Client: What surface does this nanobody cover on its target, a DUF2934 domain-containing protein?

Target sequence: MESAPIPVRLTLNESTAAALAEAADDLCSACDTDHFVAALDINHRLWLTLSRIASAKAWLDPNRHLADFVVSASRTAGRGLSDDKLEALVEINREVSKRLTSGRALPPIRQRAKLAWQERGRPYGVPLERWLIAEMERQAKAH

Starting nanobody: QVQLVESGGGLVQPGRSLRLSCAASGYTSSLFFMAWYRQAPGKQRELVASIILEDSPAYADSVKGRFTISRDNGKNTVYLQMNSLKPEDTAVYYCNVNFGGYWGQGTQVTVSS

A model of the two together, with the target as the first chain:
Amino acid sequence: MESAPIPVRLTLNESTAAALAEAADDLCSACDTDHFVAALDINHRLWLTLSRIASAKAWLDPNRHLADFVVSASRTAGRGLSDDKLEALVEINREVSKRLTSGRALPPIRQRAKLAWQERGRPYGVPLERWLIAEMERQAKAH
Amino acid sequence: QVQLVESGGGLVQPGRSLRLSCAASGYTSSLFFMAWYRQAPGKQRELVASIILEDSPAYADSVKGRFTISRDNGKNTVYLQMNSLKPEDTAVYYCNVNFGGYWGQGTQVTVSS
């Protein structure tokens, strides 16, 4: 009888930090309009989820002004989105992701997130970023 | 090296105005978020005003209509125009950019009779 594998577990902050980093990379690497619009939609969903969690847990970060800006800019399907605004979306995601790690290196957290997704999300056809958003929701509700 | 230098504070009577300035240097990326915080003795540092890019300002409720944040498009400088100052505005004022962990010395604002 082989021992059961130990599930990779993420904290709420780790799931959120990984989701923000993945969303930033997708915005940077989008190769055409369809990928870009999809990346914006994911970022929009991510920040709506993050804003709800921040409100429910009395978090003061991210700044509410920043969250409102990101949500508004992400829902436009790219219409009227200047290069400066796109750069700001990427940098906001990366800075908030970095703050959520509390000084821990992000690459090991992202690797653990990918491993958890490969075990519990990928076999069911759920893309990494959507799976991470769902994990944030589940983790926030467990409290 | 990242540096933030606040200036423009002082001692003023209630109802008067001050204009704060903050010069940011040593950043390699664009400064997309610039903000003013304040900290009164024995209290937590609180957000007073912020601006995203050039034209998206926001304010704490306690300063709306009295304070205006702005920035110089050609410089990494953010300003806080503080009108109708009240004793409760007394604090050390700090600027911050891009949510960085770097804080300057701040500039003291004292509003007293």

Consultant: It covers a mostly helical face where hydrophobic side chains lie among polar and charged ones. Every structure and binding effect we discuss is inferred by computation, not measured.

Client: The first candidate has serine in place of Ile52, in the binder's CDR2 loop. How does it fare?

Consultant: It is predicted to weaken binding greatly. Ile52 rests against the target's His65, Leu66 and Phe69, while the serine version has no reliable pose. A small polar side chain probably cannot cover that largely hydrophobic patch.

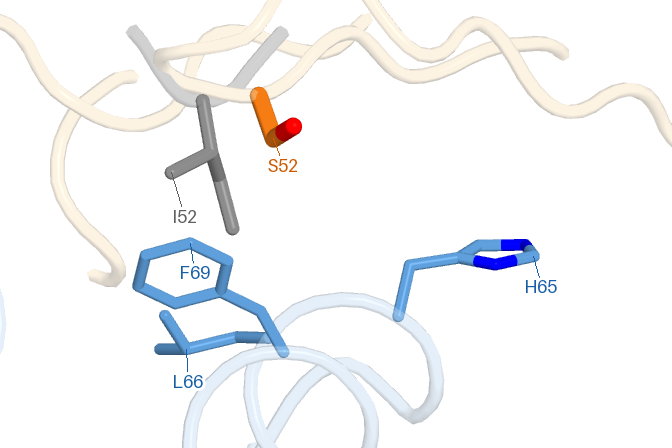
Serine in place of Ile52 near target His65, Leu66 and Phe69, with the old side chain gray, the new one orange and target residues blue. Here and below, any dashes link polar atoms that lie close in one sampled model; the description keeps to bonds found in a majority of the models.

Client: What about isoleucine in place of Phe32, in CDR1, with leucine in place of Ser50, in CDR2?

Consultant: The pair is predicted to be very harmful. Phe32 lies across target Ala88, Glu91, Ile92 and Glu95, and Ser50 hydrogen-bonds to target His65. No dependable complex emerges. Losing either the broad ring or the hydroxyl could be responsible.

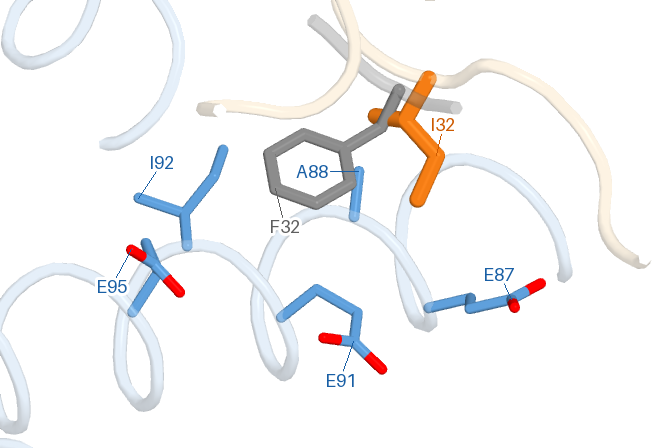
Isoleucine in place of Phe32, with target Glu87, Ala88, Glu91, Ile92 and Glu95.

Client: And glycine in place of Leu53, in CDR2?

Consultant: Binding is predicted to weaken sharply. Leucine meets the target's Phe69, Asp84 and Lys85, and with glycine the nanobody's placement becomes uncertain. Glycine removes the side chain and loosens the backbone, which this version of the binder apparently cannot absorb.

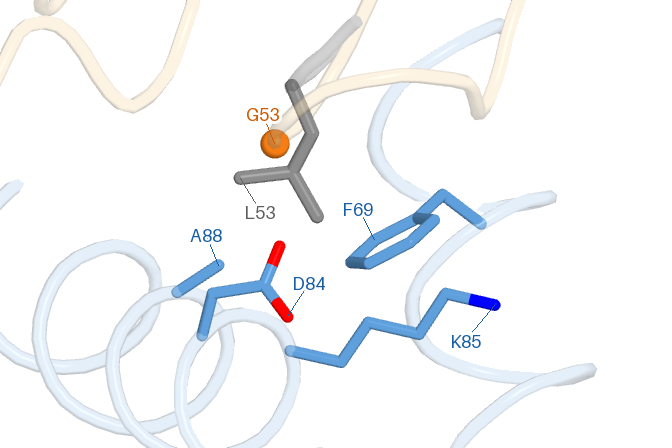
Glycine in place of Leu53, beside target Phe69, Asp84, Lys85 and Ala88.

Client: What does aspartate in place of Phe32 do?

Consultant: It is predicted to be severely harmful. The ring's contacts with the target helix around Ala88 and Ile92 give way to no credible pose. Aspartate offers little nonpolar surface, and target Glu91 and Glu95 would likely repel it.

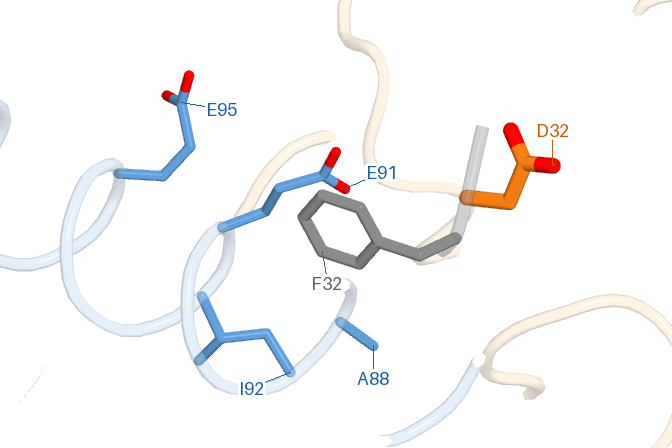
Aspartate in place of Phe32, facing target Ala88, Glu91, Ile92 and Glu95.

Client: Next is lysine in place of Pro57, in CDR2.

Consultant: This is predicted to strengthen binding, so Lys57 joins the baseline. Proline and lysine both only graze target His65, so the contacts do not explain the gain.

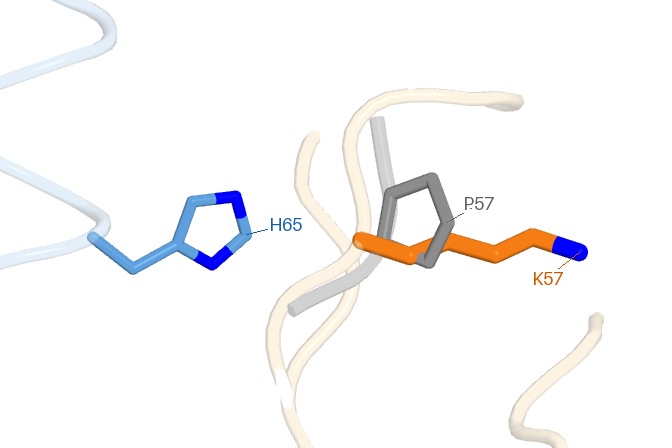
Lysine in place of Pro57, near target His65.

Client: Suppose CDR2 now takes glycine in place of Leu53, histidine in place of Ser56 and glutamate in place of Ala58.

Consultant: Together they are predicted to weaken binding greatly. In the baseline, Leu53 contacts target Phe69, Asp84, Lys85 and Ala88, while Ser56 hydrogen-bonds to target His65 and Ala58 leans on it. With all these supports altered, the candidate has no trustworthy pose, and their effects cannot be separated.

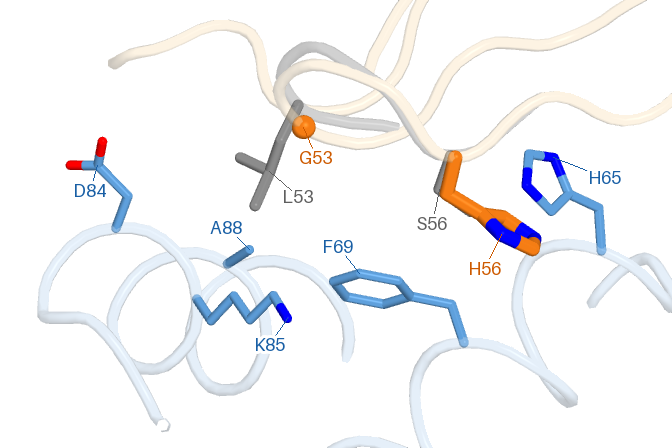
Glycine in place of Leu53 and histidine in place of Ser56, overlaid on the baseline pose near target His65, Phe69 and Asp84.

Client: How about glycine in place of Leu53 and glutamate in place of Ala58, with leucine in place of Phe99 in CDR3?

Consultant: That set is predicted to be harmful. Gly53 only skims target Asp84 and Ala88, while Glu58 maintains contact with target His65. Leu99 keeps the packing against target Leu66 and the backbone hydrogen bond to target Arg99, but loses the ring's packing on that arginine. Binder Ser30 gains a hydrogen bond to target Glu87, apparently too little compensation.

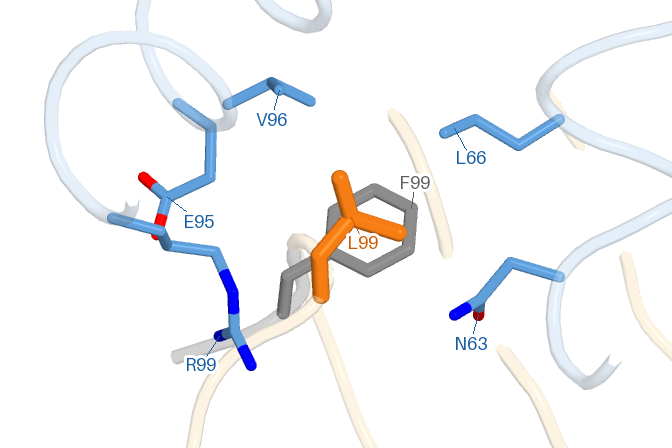
Leucine in place of Phe99, among target Asn63, Leu66, Glu95, Val96 and Arg99.

Client: And serine in place of both Leu53 and Lys57?

Consultant: They are predicted to weaken binding. Ser53 just brushes target Asp84, giving up leucine's broad contact, and binder position 57 stays at the fringe of target His65. Lost packing is a plausible cause, but the favorable lysine disappears too.

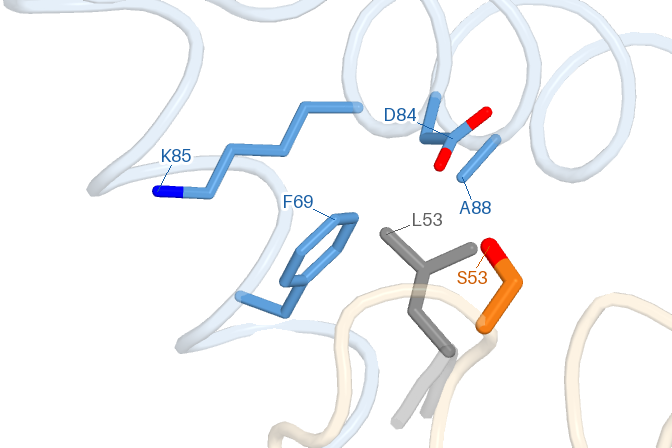
Serine in place of Leu53, with target Phe69, Asp84, Lys85 and Ala88.

Client: What follows from threonine in place of Ile52 and glycine in place of Ala58?

Consultant: They are predicted to do considerable harm. Both original residues touch target His65, and Ile52 also reaches target Leu66 and Phe69. The candidate cannot be placed reliably, perhaps because both mutations remove nonpolar surface, even though threonine keeps isoleucine's branching.

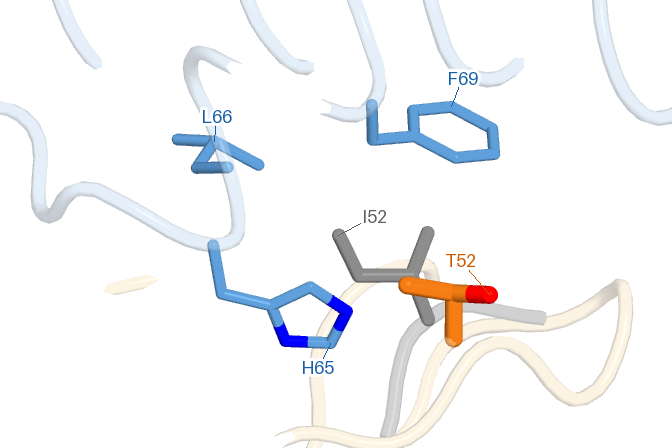
Threonine in place of Ile52, overlaid on the baseline pose beside target His65, Leu66 and Phe69.

Client: Another candidate has glycine in place of Ser50, glutamine in place of Ile52 and phenylalanine in place of Leu53.

Consultant: Much weaker binding is predicted, with no settled pose. The hydroxyl that bonds to target His65 is gone, a polar amide replaces the hydrocarbon against target Leu66, and a bulkier ring must fit beside target Phe69. Any of these could contribute.

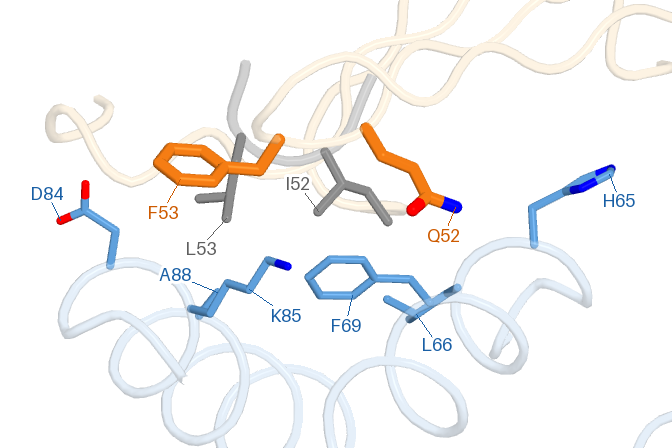
Phenylalanine in place of Leu53 and glutamine in place of Ile52, near target His65, Leu66, Phe69 and Asp84.

Client: What of tyrosine in place of Ile51, asparagine in place of Ile52 and aspartate in place of Phe99?

Consultant: This combination is predicted to be highly harmful. Ile51, in CDR2, hardly reaches target His65, but Ile52 and Phe99 both cover target Leu66. No convincing complex remains. Polar and charged replacements probably suit that leucine poorly, though the tyrosine may also disturb the loop.

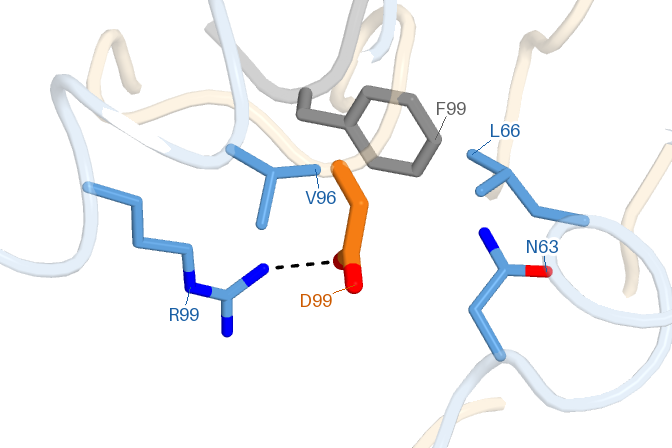
Aspartate in place of Phe99, with target Asn63, Leu66, Val96 and Arg99.

Client: Then tyrosine in place of Phe33, in CDR1, with leucine in place of Phe99?

Consultant: The pair is predicted to be helpful, and both enter the baseline. Phe33 has only glancing contact with target Asn63 and Leu66, whereas tyrosine hydrogen-bonds to the former and presses against the latter. Leu99 still meets target Leu66, but the packing and backbone hydrogen bond with target Arg99 are lost. The added hydroxyl may outweigh that, although neither mutation appears alone.

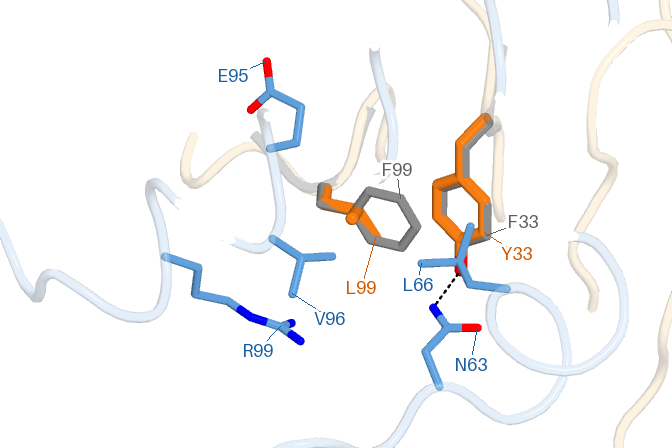
Leucine in place of Phe99 and tyrosine in place of Phe33, near target Asn63, Leu66 and Arg99.

Client: On this baseline, what about glycine in place of Leu53, histidine in place of Ser56 and glutamate in place of Ala58?

Consultant: Now they are predicted to strengthen binding, and all three are kept. The pose shifts. Gly53 only skirts target Asp84 and Ala88. His56 retains contact with target Phe69 but loses serine's hydrogen bonds to target His65. Glu58 lies against that same target histidine, close to the like charge of target Asp68.

Elsewhere, binder Ser30 gains a hydrogen bond to target Glu87, binder Phe32 gains contact with target Ala88, and framework Leu47 meets target His65. Binder Ile52 lets go of target His65 and Leu66. Since the same trio is predicted to be very harmful without the binder's Tyr33 and Leu99, that pair seems to permit the new seating.

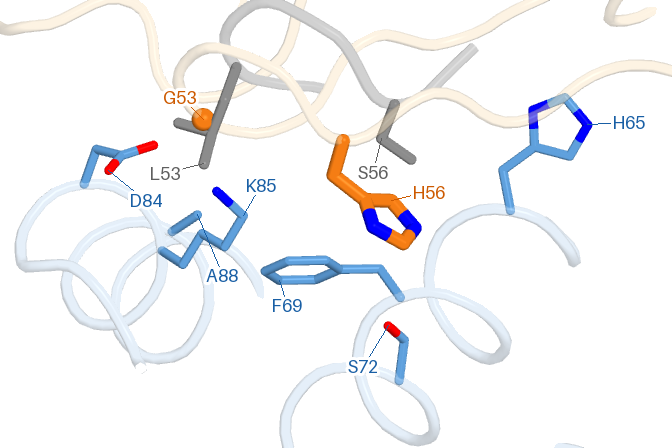
Glycine in place of Leu53 and histidine in place of Ser56, near target His65, Phe69, Ser72 and Asp84.

Client: Next comes phenylalanine in place of Ile52, with histidine in place of Tyr59, also in CDR2.

Consultant: They are predicted to weaken binding drastically. Ile52 now rests on target Phe69, while Tyr59 scarcely meets target Arg64 and His65. The candidate has no reliable pose. A ring may be too bulky at position 52, but the histidine could share the blame.

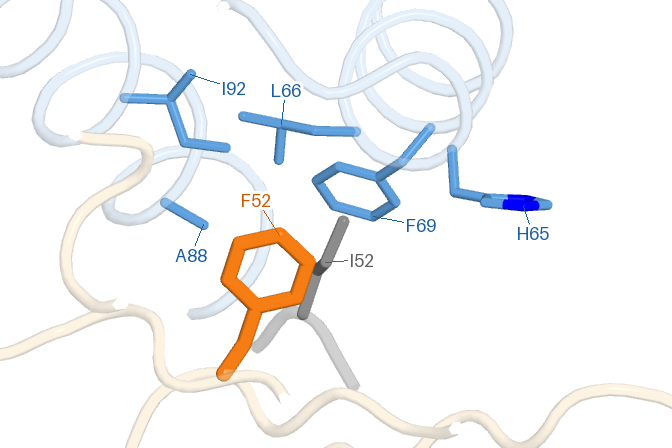
Phenylalanine in place of Ile52, among target His65, Leu66, Phe69, Ala88 and Ile92.

Client: And glutamate in place of Gly53?

Consultant: It is predicted to be very harmful. Where glycine makes little contact, glutamate reaches target Ala88 but brings negative charge near target Asp84. Binder Ile52 regains target Leu66, yet binder Ser30 and Glu54 lose their hydrogen bonds to target Glu87 and Asp84, respectively. Repulsion or added bulk may displace the loop, even though Glu54's own charge no longer sits close to that aspartate.

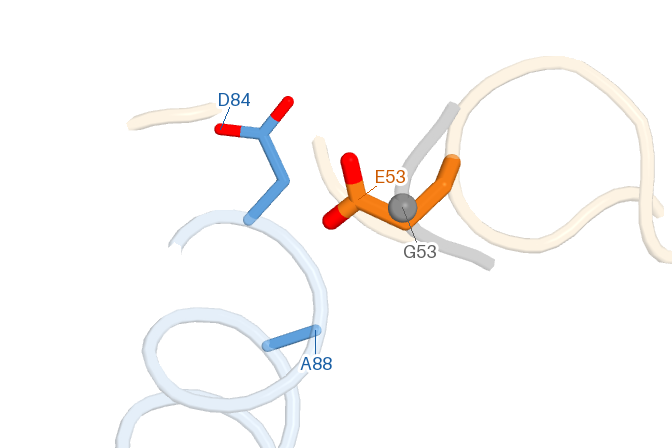
Glutamate in place of Gly53, beside target Asp84 and Ala88.

Client: What about leucine in place of Phe32?

Consultant: Binding is predicted to weaken greatly. Phenylalanine spans target Ala88, Glu91 and Ile92, and leucine yields no dependable pose. Hydrophobicity alone seems insufficient, so the ring's size and flatness probably matter.

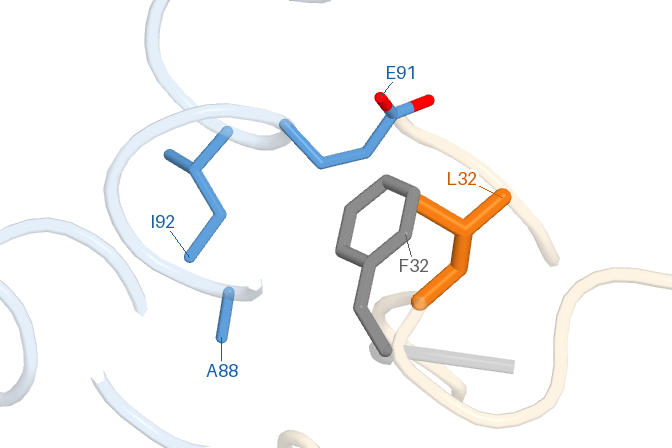
Leucine in place of Phe32, with target Ala88, Glu91 and Ile92.

Client: Which design comes out best overall?

Consultant: The one carrying Tyr33, Gly53, His56, Lys57, Glu58 and Leu99. It is predicted to bind far better than the starting nanobody, with a confidently modelled interface.

Its sequence: QVQLVESGGGLVQPGRSLRLSCAASGYTSSLFYMAWYRQAPGKQRELVASIIGEDHKEYADSVKGRFTISRDNGKNTVYLQMNSLKPEDTAVYYCNVNLGGYWGQGTQVTVSS

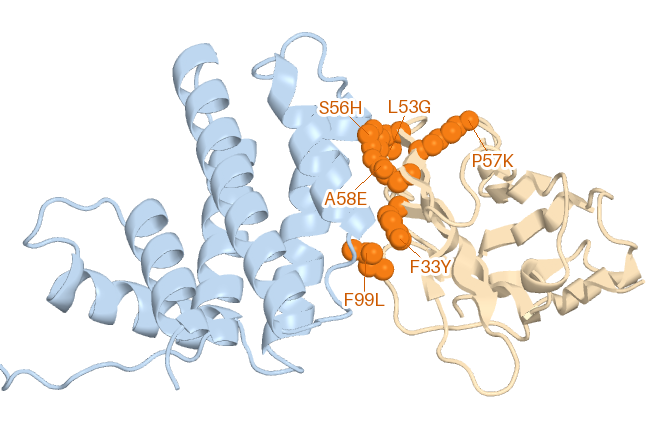
The final complex, with the target pale blue, the binder pale orange and side chains that differ from the start as orange spheres.

Client: So what does this target want from a binder?

Consultant: The predictions favor phenylalanine at binder position 32, against target Ala88, Glu91 and Ile92, and isoleucine at 52, against target Phe69. They favor tyrosine at 33 paired with leucine at 99, covering target Leu66 while the tyrosine bonds to target Asn63. Lysine is preferred to proline at 57, for unclear reasons. In the best model, binder Ser30 and Ser50 hydrogen-bond to target Glu87 and His65, and binder Asp55 forms a salt bridge with target Lys85, though none is tested alone.

The predictions argue against smaller or acidic side chains at binder position 32, polar ones at 52, and glutamate at 53 beside target Asp84. They favor glycine at 53 only alongside the binder's His56 and Glu58, with Tyr33 and Leu99 already in place.